# Interface swaps in a minibinder against a putative pre-16S rRNA nuclease

Target, a putative pre-16S rRNA nuclease from Alphaproteobacteria: MTICNHVNFFSKIINHKIICLDLGSKNIGVAISDQGLKFANPLNLIKRKNFKVVTYKIISIIKAENIGGIVLGWPINMDGSQGPRCDATRDFAYAFLRVFEIPICFHDERLSTIAADNILKSFDISRQKKNEKKDAIAASWILQSLLDVYNNNNLESLNG

Starting binder, 63 residues: SEALEALYAAIYGMFAAKYERMIRKAERAGDPKLVRATREHKGKMLRYIMEAYPEEDEELRRQ

The predicted pose of the binder on its target:
Amino acid sequence: MTICNHVNFFSKIINHKIICLDLGSKNIGVAISDQGLKFANPLNLIKRKNFKVVTYKIISIIKAENIGGIVLGWPINMDGSQGPRCDATRDFAYAFLRVFEIPICFHDERLSTIAADNILKSFDISRQKKNEKKDAIAASWILQSLLDVYNNNNLESLNG
Amino acid sequence: SEALEALYAAIYGMFAAKYERMIRKAERAGDPKLVRATREHKGKMLRYIMEAYPEEDEELRRQ
Repeated sequence: MTICNHVNFFSKIINHKIICLDLGSKNIGVAISDQGLKFANPLNLIKRKNFKVVTYKIISIIKAENIGGIVLGWPINMDGSQGPRCDATRDFAYAFLRVFEIPICFHDERLSTIAADNILKSFDISRQKKNEKKDAIAASWILQSLLDVYNNNNLESLNG
Repeated sequence: SEALEALYAAIYGMFAAKYERMIRKAERAGDPKLVRATREHKGKMLRYIMEAYPEEDEELRRQ
């Protein structure tokens, strides 16, 4: 099965980079890791056109960057419940896997995005400025948070 | 604009704090190459965040 928990995900992607996708409403934010799995780097956006176009662009990046796994942000509600965005994320993952087989894991970002969402709600900001840089920054945060988990566990395992 | 500035400051602060924790961890591990790499990445990423705010980017970069 190519939907993985974090442990199985990292065991399958040795010697590869990771791509993170933040599945927004109009754009998909993209970040990629370095080869050493230390840092997340923002990449340009993918416009959320039809699924086929999006999938081909992602596959092109996967091949060009030696990507061995995909991380999808897991948009759980504040109360811990799963909503329509989680269903859509799962649907995207399964649809993608019908076209291209690759390890996929989900990463819960509630704590990392809660402060940003609270600030936006506090000011009731319109989303007209939802541009590719903001989405790529969000994807970088998700990926960096996952890489930190990996690196902390790896260091703890080595030291015992 | 006020709300945008507050959002920008929060995002900038979240990334900066994360990179500072990574730097301190690398220092404790005695890994000067990782310290330098993390500092370089921090600078690159924080600049990227500053440049993502198009209407006020130049003013923020001066301050």

The binder laid two helices across the site. On helix 1, M14 and F15 met target W141, while K18 and K25 reached target D148 and N152. Helix 2 ran from target F39 past P42 to I137 and K133. All structures and binding effects here were computed, not measured, and may be mistaken.

## The rim of the site

Step 1 swapped K to R at position 25, V to A at 35 and E to D at 40. Predicted affinity improved. R25 kept the lysine's hydrogen bond to target N152 and also packed against it, as a flat guanidinium group can. Positions 35 and 40 had no stable contacts, so R25 was the likeliest contributor, though it was not isolated. All three swaps entered the working design.

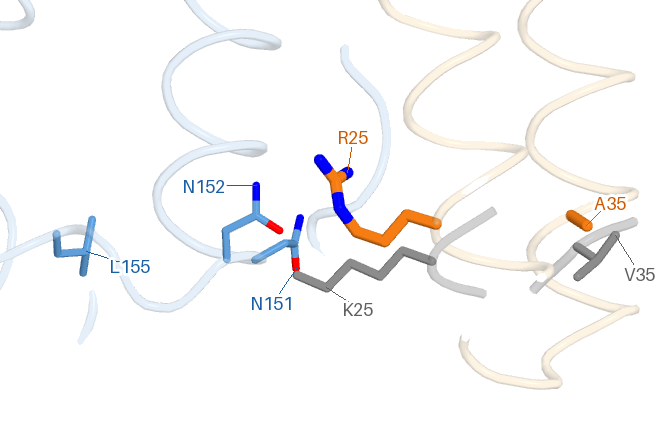
K to R at 25 and V to A at 35 with target N151, N152 and L155, showing old side chains in gray, new ones in orange and target residues in blue. The close-ups each come from a single predicted structure, whose polar contacts are dashed; some don't hold up in repeat predictions, and the text doesn't count them.

With L to F at position 4, Y to L at 19 and E to K at 51, the step 2 variant looked like a far worse binder in the prediction and was dropped. Binder E51's salt bridge to target K133 gave way to a glancing contact between like charges. Position 19 lost its light touch on target Q144, and position 4 stayed unengaged. Charge repulsion may have contributed.

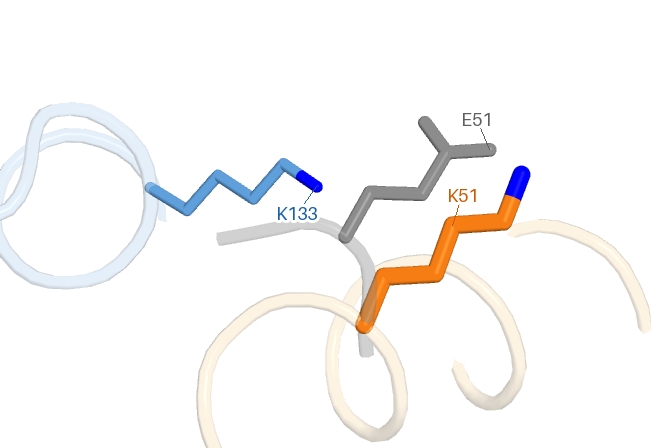
E to K at 51 with target K133.

## Around target W141 and F39

Step 3, M to F at position 14, F to W at 15 and L to W at 34, was best thought of as a large predicted downgrade. F14 added target A115 and I119, W15 kept target I137, S140 and W141, and W34 spread from target K38 to F39, N151 and L155. These gains did not explain the result, though either tryptophan may have been too bulky.

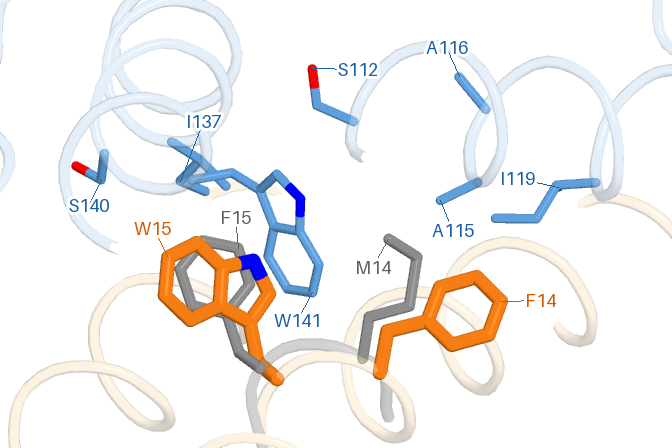
F to W at 15 and M to F at 14 with target A115, I119, I137, S140 and W141.

Introduced in step 4, L to A at position 7, M to F at 14 and A to G at 37 were neutral for predicted binding and, like any neutral set, were not kept. A7 and binder L4 picked up contacts around target I125 and S126, and F14 added target I119. Meanwhile, G37 only grazed target F39, and binder K18 left target W141. Tolerance of F14 here pointed to the tryptophans as the trouble in step 3.

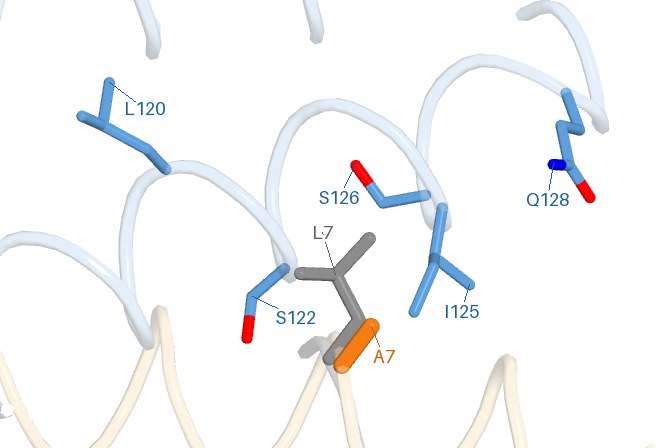
L to A at 7 with target S122, I125 and S126.

For step 5, A to T at position 3, A to W at 37 and H to Y at 41, predicted affinity was compromised. T3 made no lasting contact, and W37 rested on target F39 as alanine had. Y41 kept histidine's contacts with target F39 and the A40 backbone, adding a hydrogen bond to target Q144. The contacts offered no clear cause.

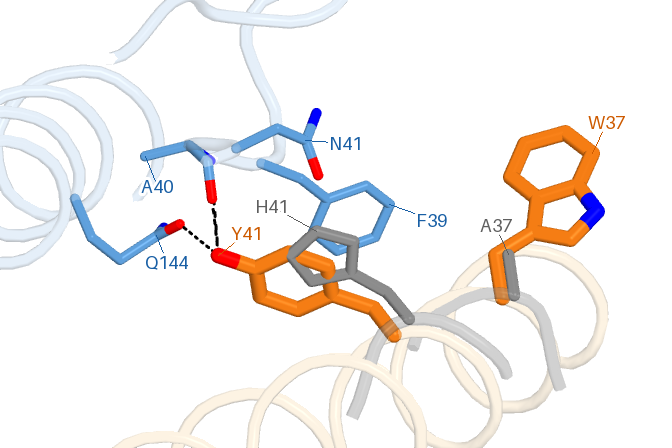
H to Y at 41 and A to W at 37 with target F39, A40 and Q144.

The step 6 variant, M to T at position 14, M to Y at 22 and H to V at 41, looked far worse than the working design in the model. It could not be placed reliably, leaving its contacts unknown. The old residues had covered target W141, Q144 and F39, so several supports may have been disturbed together. Threonine and valine are also beta-branched, which tends to suit helices poorly.

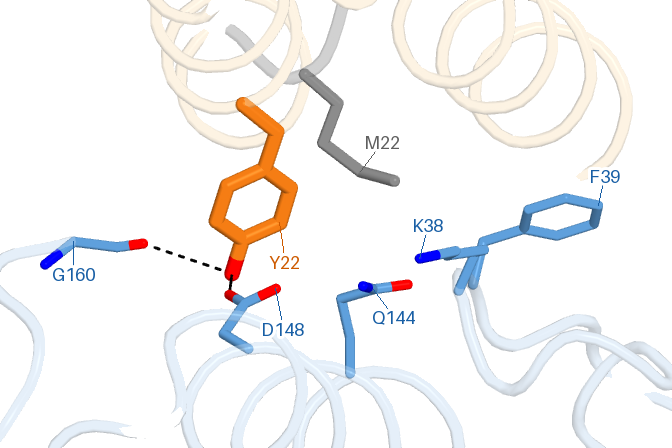
M to Y at 22 with target K38, F39, Q144 and D148.

## The hydrophobic center and its flanks

Step 7, A to G at position 3, F to Y at 15 and A to P at 52, amounted to a large downgrade in computed binding. Y15 formed hydrogen bonds within the target I137, S140 and W141 patch, where phenylalanine had simply packed. P52 lost alanine's contacts with target N131 and K133, and position 3 remained free. The pose shifted, parting binder M45 from target I137 and binder E51 from target K133. Either the added hydroxyl or a proline-distorted helix could have been responsible.

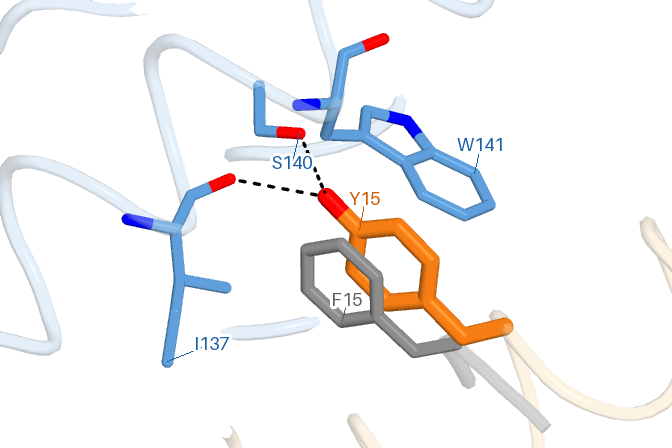
F to Y at 15 with target I137, S140 and W141.

Made together in step 8, L to F at position 7, T to P at 38 and E to D at 51 were a severe predicted setback. No dependable binding arrangement emerged. Proline plausibly disrupted helix 2 where T38 had leaned on target F39, and aspartate offered less reach toward target K133. Binder L7 had held no steady contact.

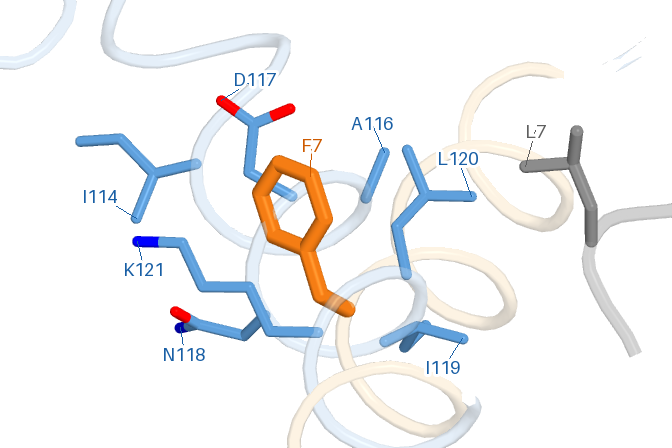
L to F at 7, laid onto the earlier design's pose, with target A116, I119 and L120.

For step 9, A to R at position 6, M to L at 14 and D to E at 40, predicted affinity was essentially unaltered. Leucine lay against target W141 as methionine had, suggesting that a similar hydrophobic side chain could do the job. Positions 6 and 40 stayed out of the interface.

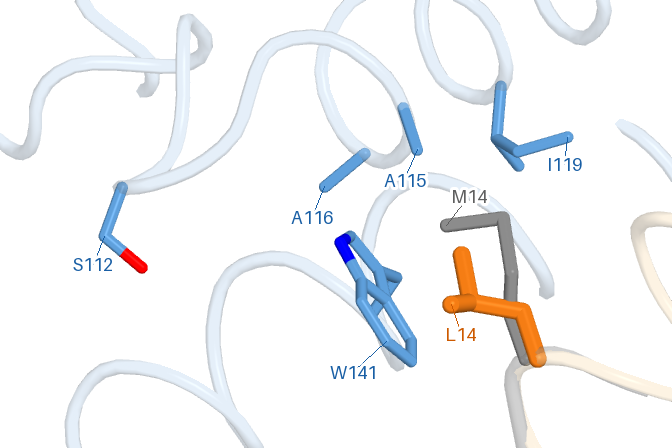
M to L at 14 with target A116, I119 and W141.

Carrying A to W at position 3, M to Q at 45 and Y to W at 48, the step 10 variant looked like a weaker binder in the prediction. Polar Q45 held target P42 but lost target I137. W48 gained target L43 while giving up target A136 and tyrosine's hydrogen bond to target N44. These losses may have outweighed W3's new contact with target S126.

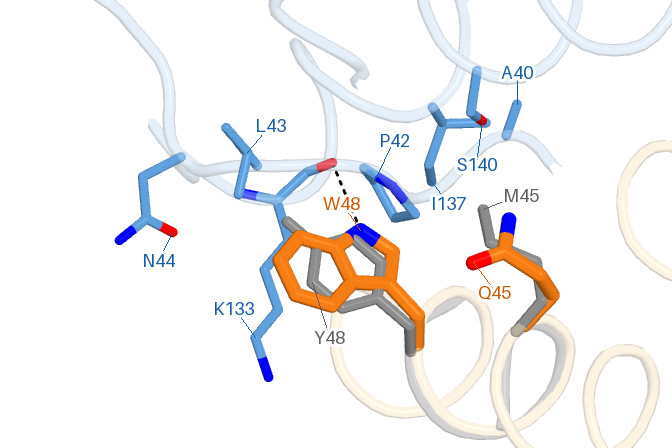
Y to W at 48 and M to Q at 45 with target P42, L43, N44 and I137.

Step 11, A to S at position 10, F to L at 15 and A to S at 37, counted as a large downgrade in modelled binding. L15 retained target W141 but no longer reached I137 or S140. Binder M45 and I49 also came off target I137, and binder M22 off target Q144. Neither serine changed its position's contacts, so losing the central ring seemed the likeliest cause.

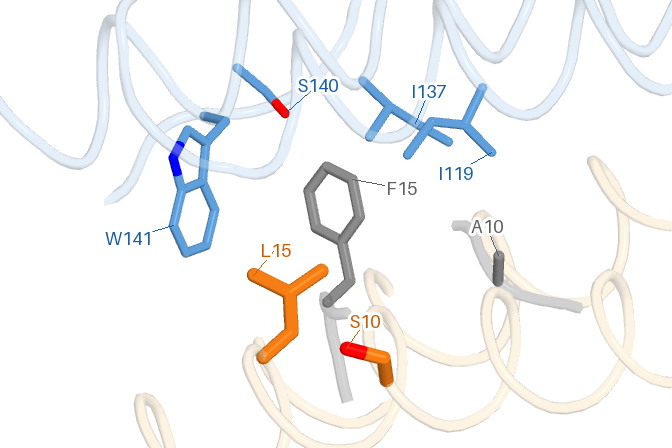
F to L at 15 and A to S at 10 with target I119, I137, S140 and W141.

## Polar contacts and the outer surface

Introduced in step 12, L to F at position 7, R to K at 25 and H to N at 41 were a setback for predicted binding. K25 kept the hydrogen bond to target N152 but lost the packing, consistent with an advantage for arginine. Binder N41 hydrogen-bonded to target N41 instead of the target A40 backbone. F7 gained target I119 and L120, while binder M22 lost target Q144. No single swap could be blamed.

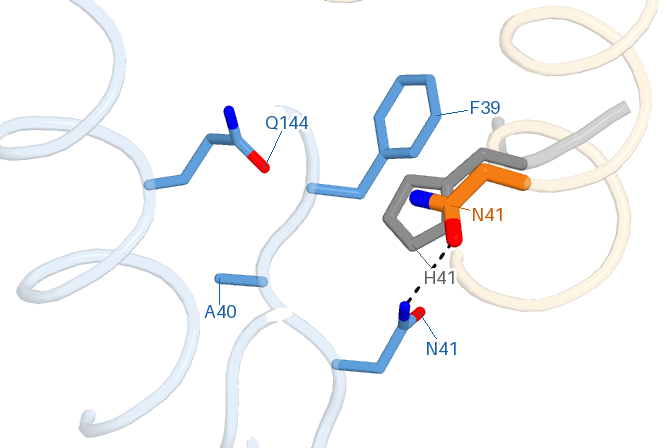
H to N at binder position 41 with target F39, A40, N41 and Q144.

For step 13, K to R at position 18, K to R at 33 and P to R at 54, predicted affinity improved. R18 preserved the salt bridge to target D148 and the packing on target W141 and Q144, and added target S145. R33 and R54 made no stable contacts, although removing proline may have steadied helix 2. The pose shifted, bringing binder L7, R25 and E55 onto target F123, L155 and K133, respectively. Binder E51 lost its salt bridge, which was apparently dispensable. This variant became the working design.

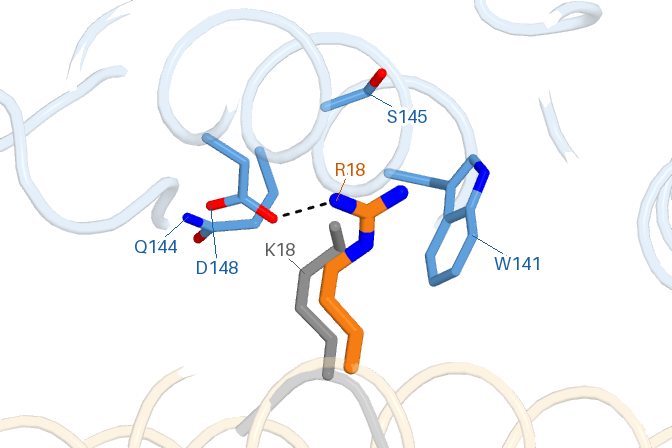
K to R at 18 with target W141, Q144, S145 and D148.

The step 14 variant, E to R at position 5, K to S at 44 and M to E at 50, looked neither better nor worse in predicted binding. None of these positions engaged the target before or after, which probably explained why the charge changes were tolerated.

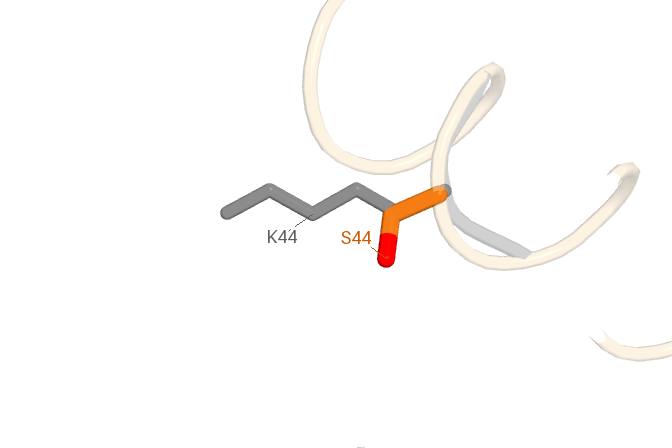
K to S at 44, with no target residue near enough to draw.

Step 15, A to R at position 6, P to V at 32 and H to R at 41, could be thought of as neutral for computed binding. R41 stayed on target F39 and traded the hydrogen bond to target A40 for one to target N41. Positions 6 and 32 remained unengaged. Elsewhere, binder F15 gained target S140 and binder R25 lost target L155.

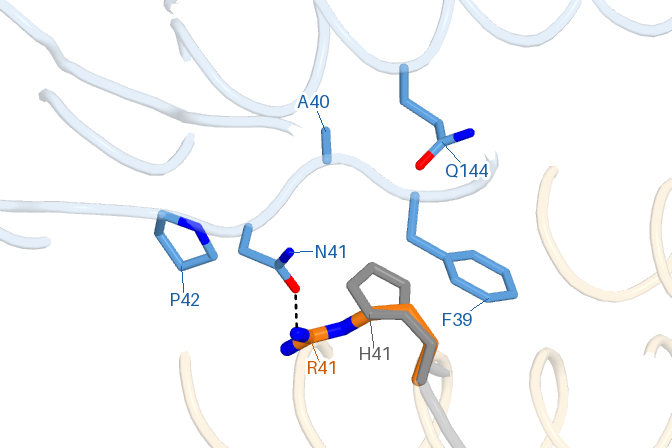
H to R at binder position 41 with target F39, A40 and N41.

Brought in at step 16, H to T at position 41, E to Q at 51 and A to V at 52 were a neutral change for predicted binding. T41 kept only target F39, suggesting that a hydrogen bond here was not essential. Q51 merely brushed target K133. V52 lost the backbone hydrogen bond to target N131 but added target K134 and I137, perhaps compensating.

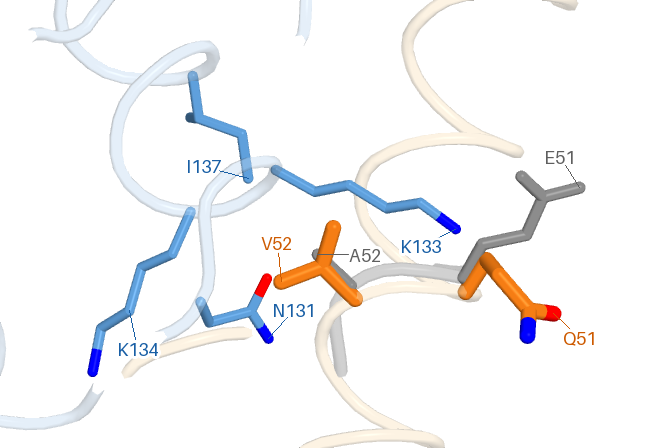
A to V at 52 and E to Q at 51 with target N131, K133, K134 and I137.

## The whole interface

The best design came from step 13 and carried R18, R25, R33, A35, D40 and R54. It was predicted to bind far better than the start, with a confidently modelled interface.

Final binder: SEALEALYAAIYGMFAARYERMIRRAERAGDPRLARATRDHKGKMLRYIMEAYREEDEELRRQ

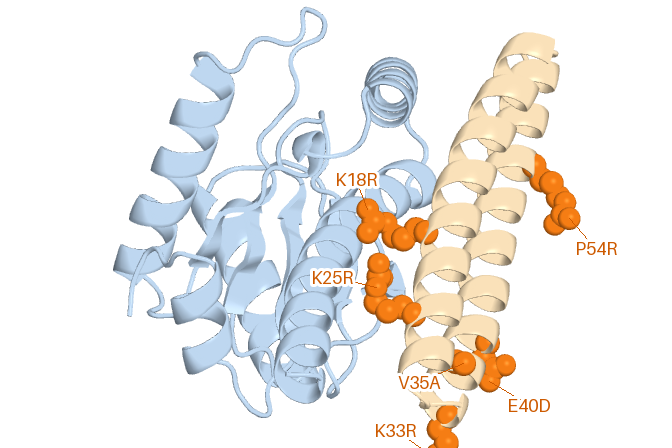
The final complex, with the target in pale blue, the binder in pale orange and side chains that differ from the start as orange spheres.

The predictions favored a hydrophobic center with long basic side chains at one edge, though swaps always came in groups and each preference is an inference. In the center, that meant binder F15 against target I137 and W141, a hydrophobic residue at 14 (M, L or F), and binder M45, Y48 and I49 covering the target P42 and I137 surface. At the edge, it meant arginines at 18 and 25, facing target D148 and N152. Binder A37, T38 and H41 surrounded target F39, with R or T tolerated at 41, and acidic residues late in helix 2 suited target K133 and K134.

The predictions disfavored sets that replaced F15 with W, Y or L, thinned the packing on target I137, put proline at 38 or 52, or set a lysine opposite target K133. Extra contacts from bulkier aromatics were not in themselves a sign of better predicted binding.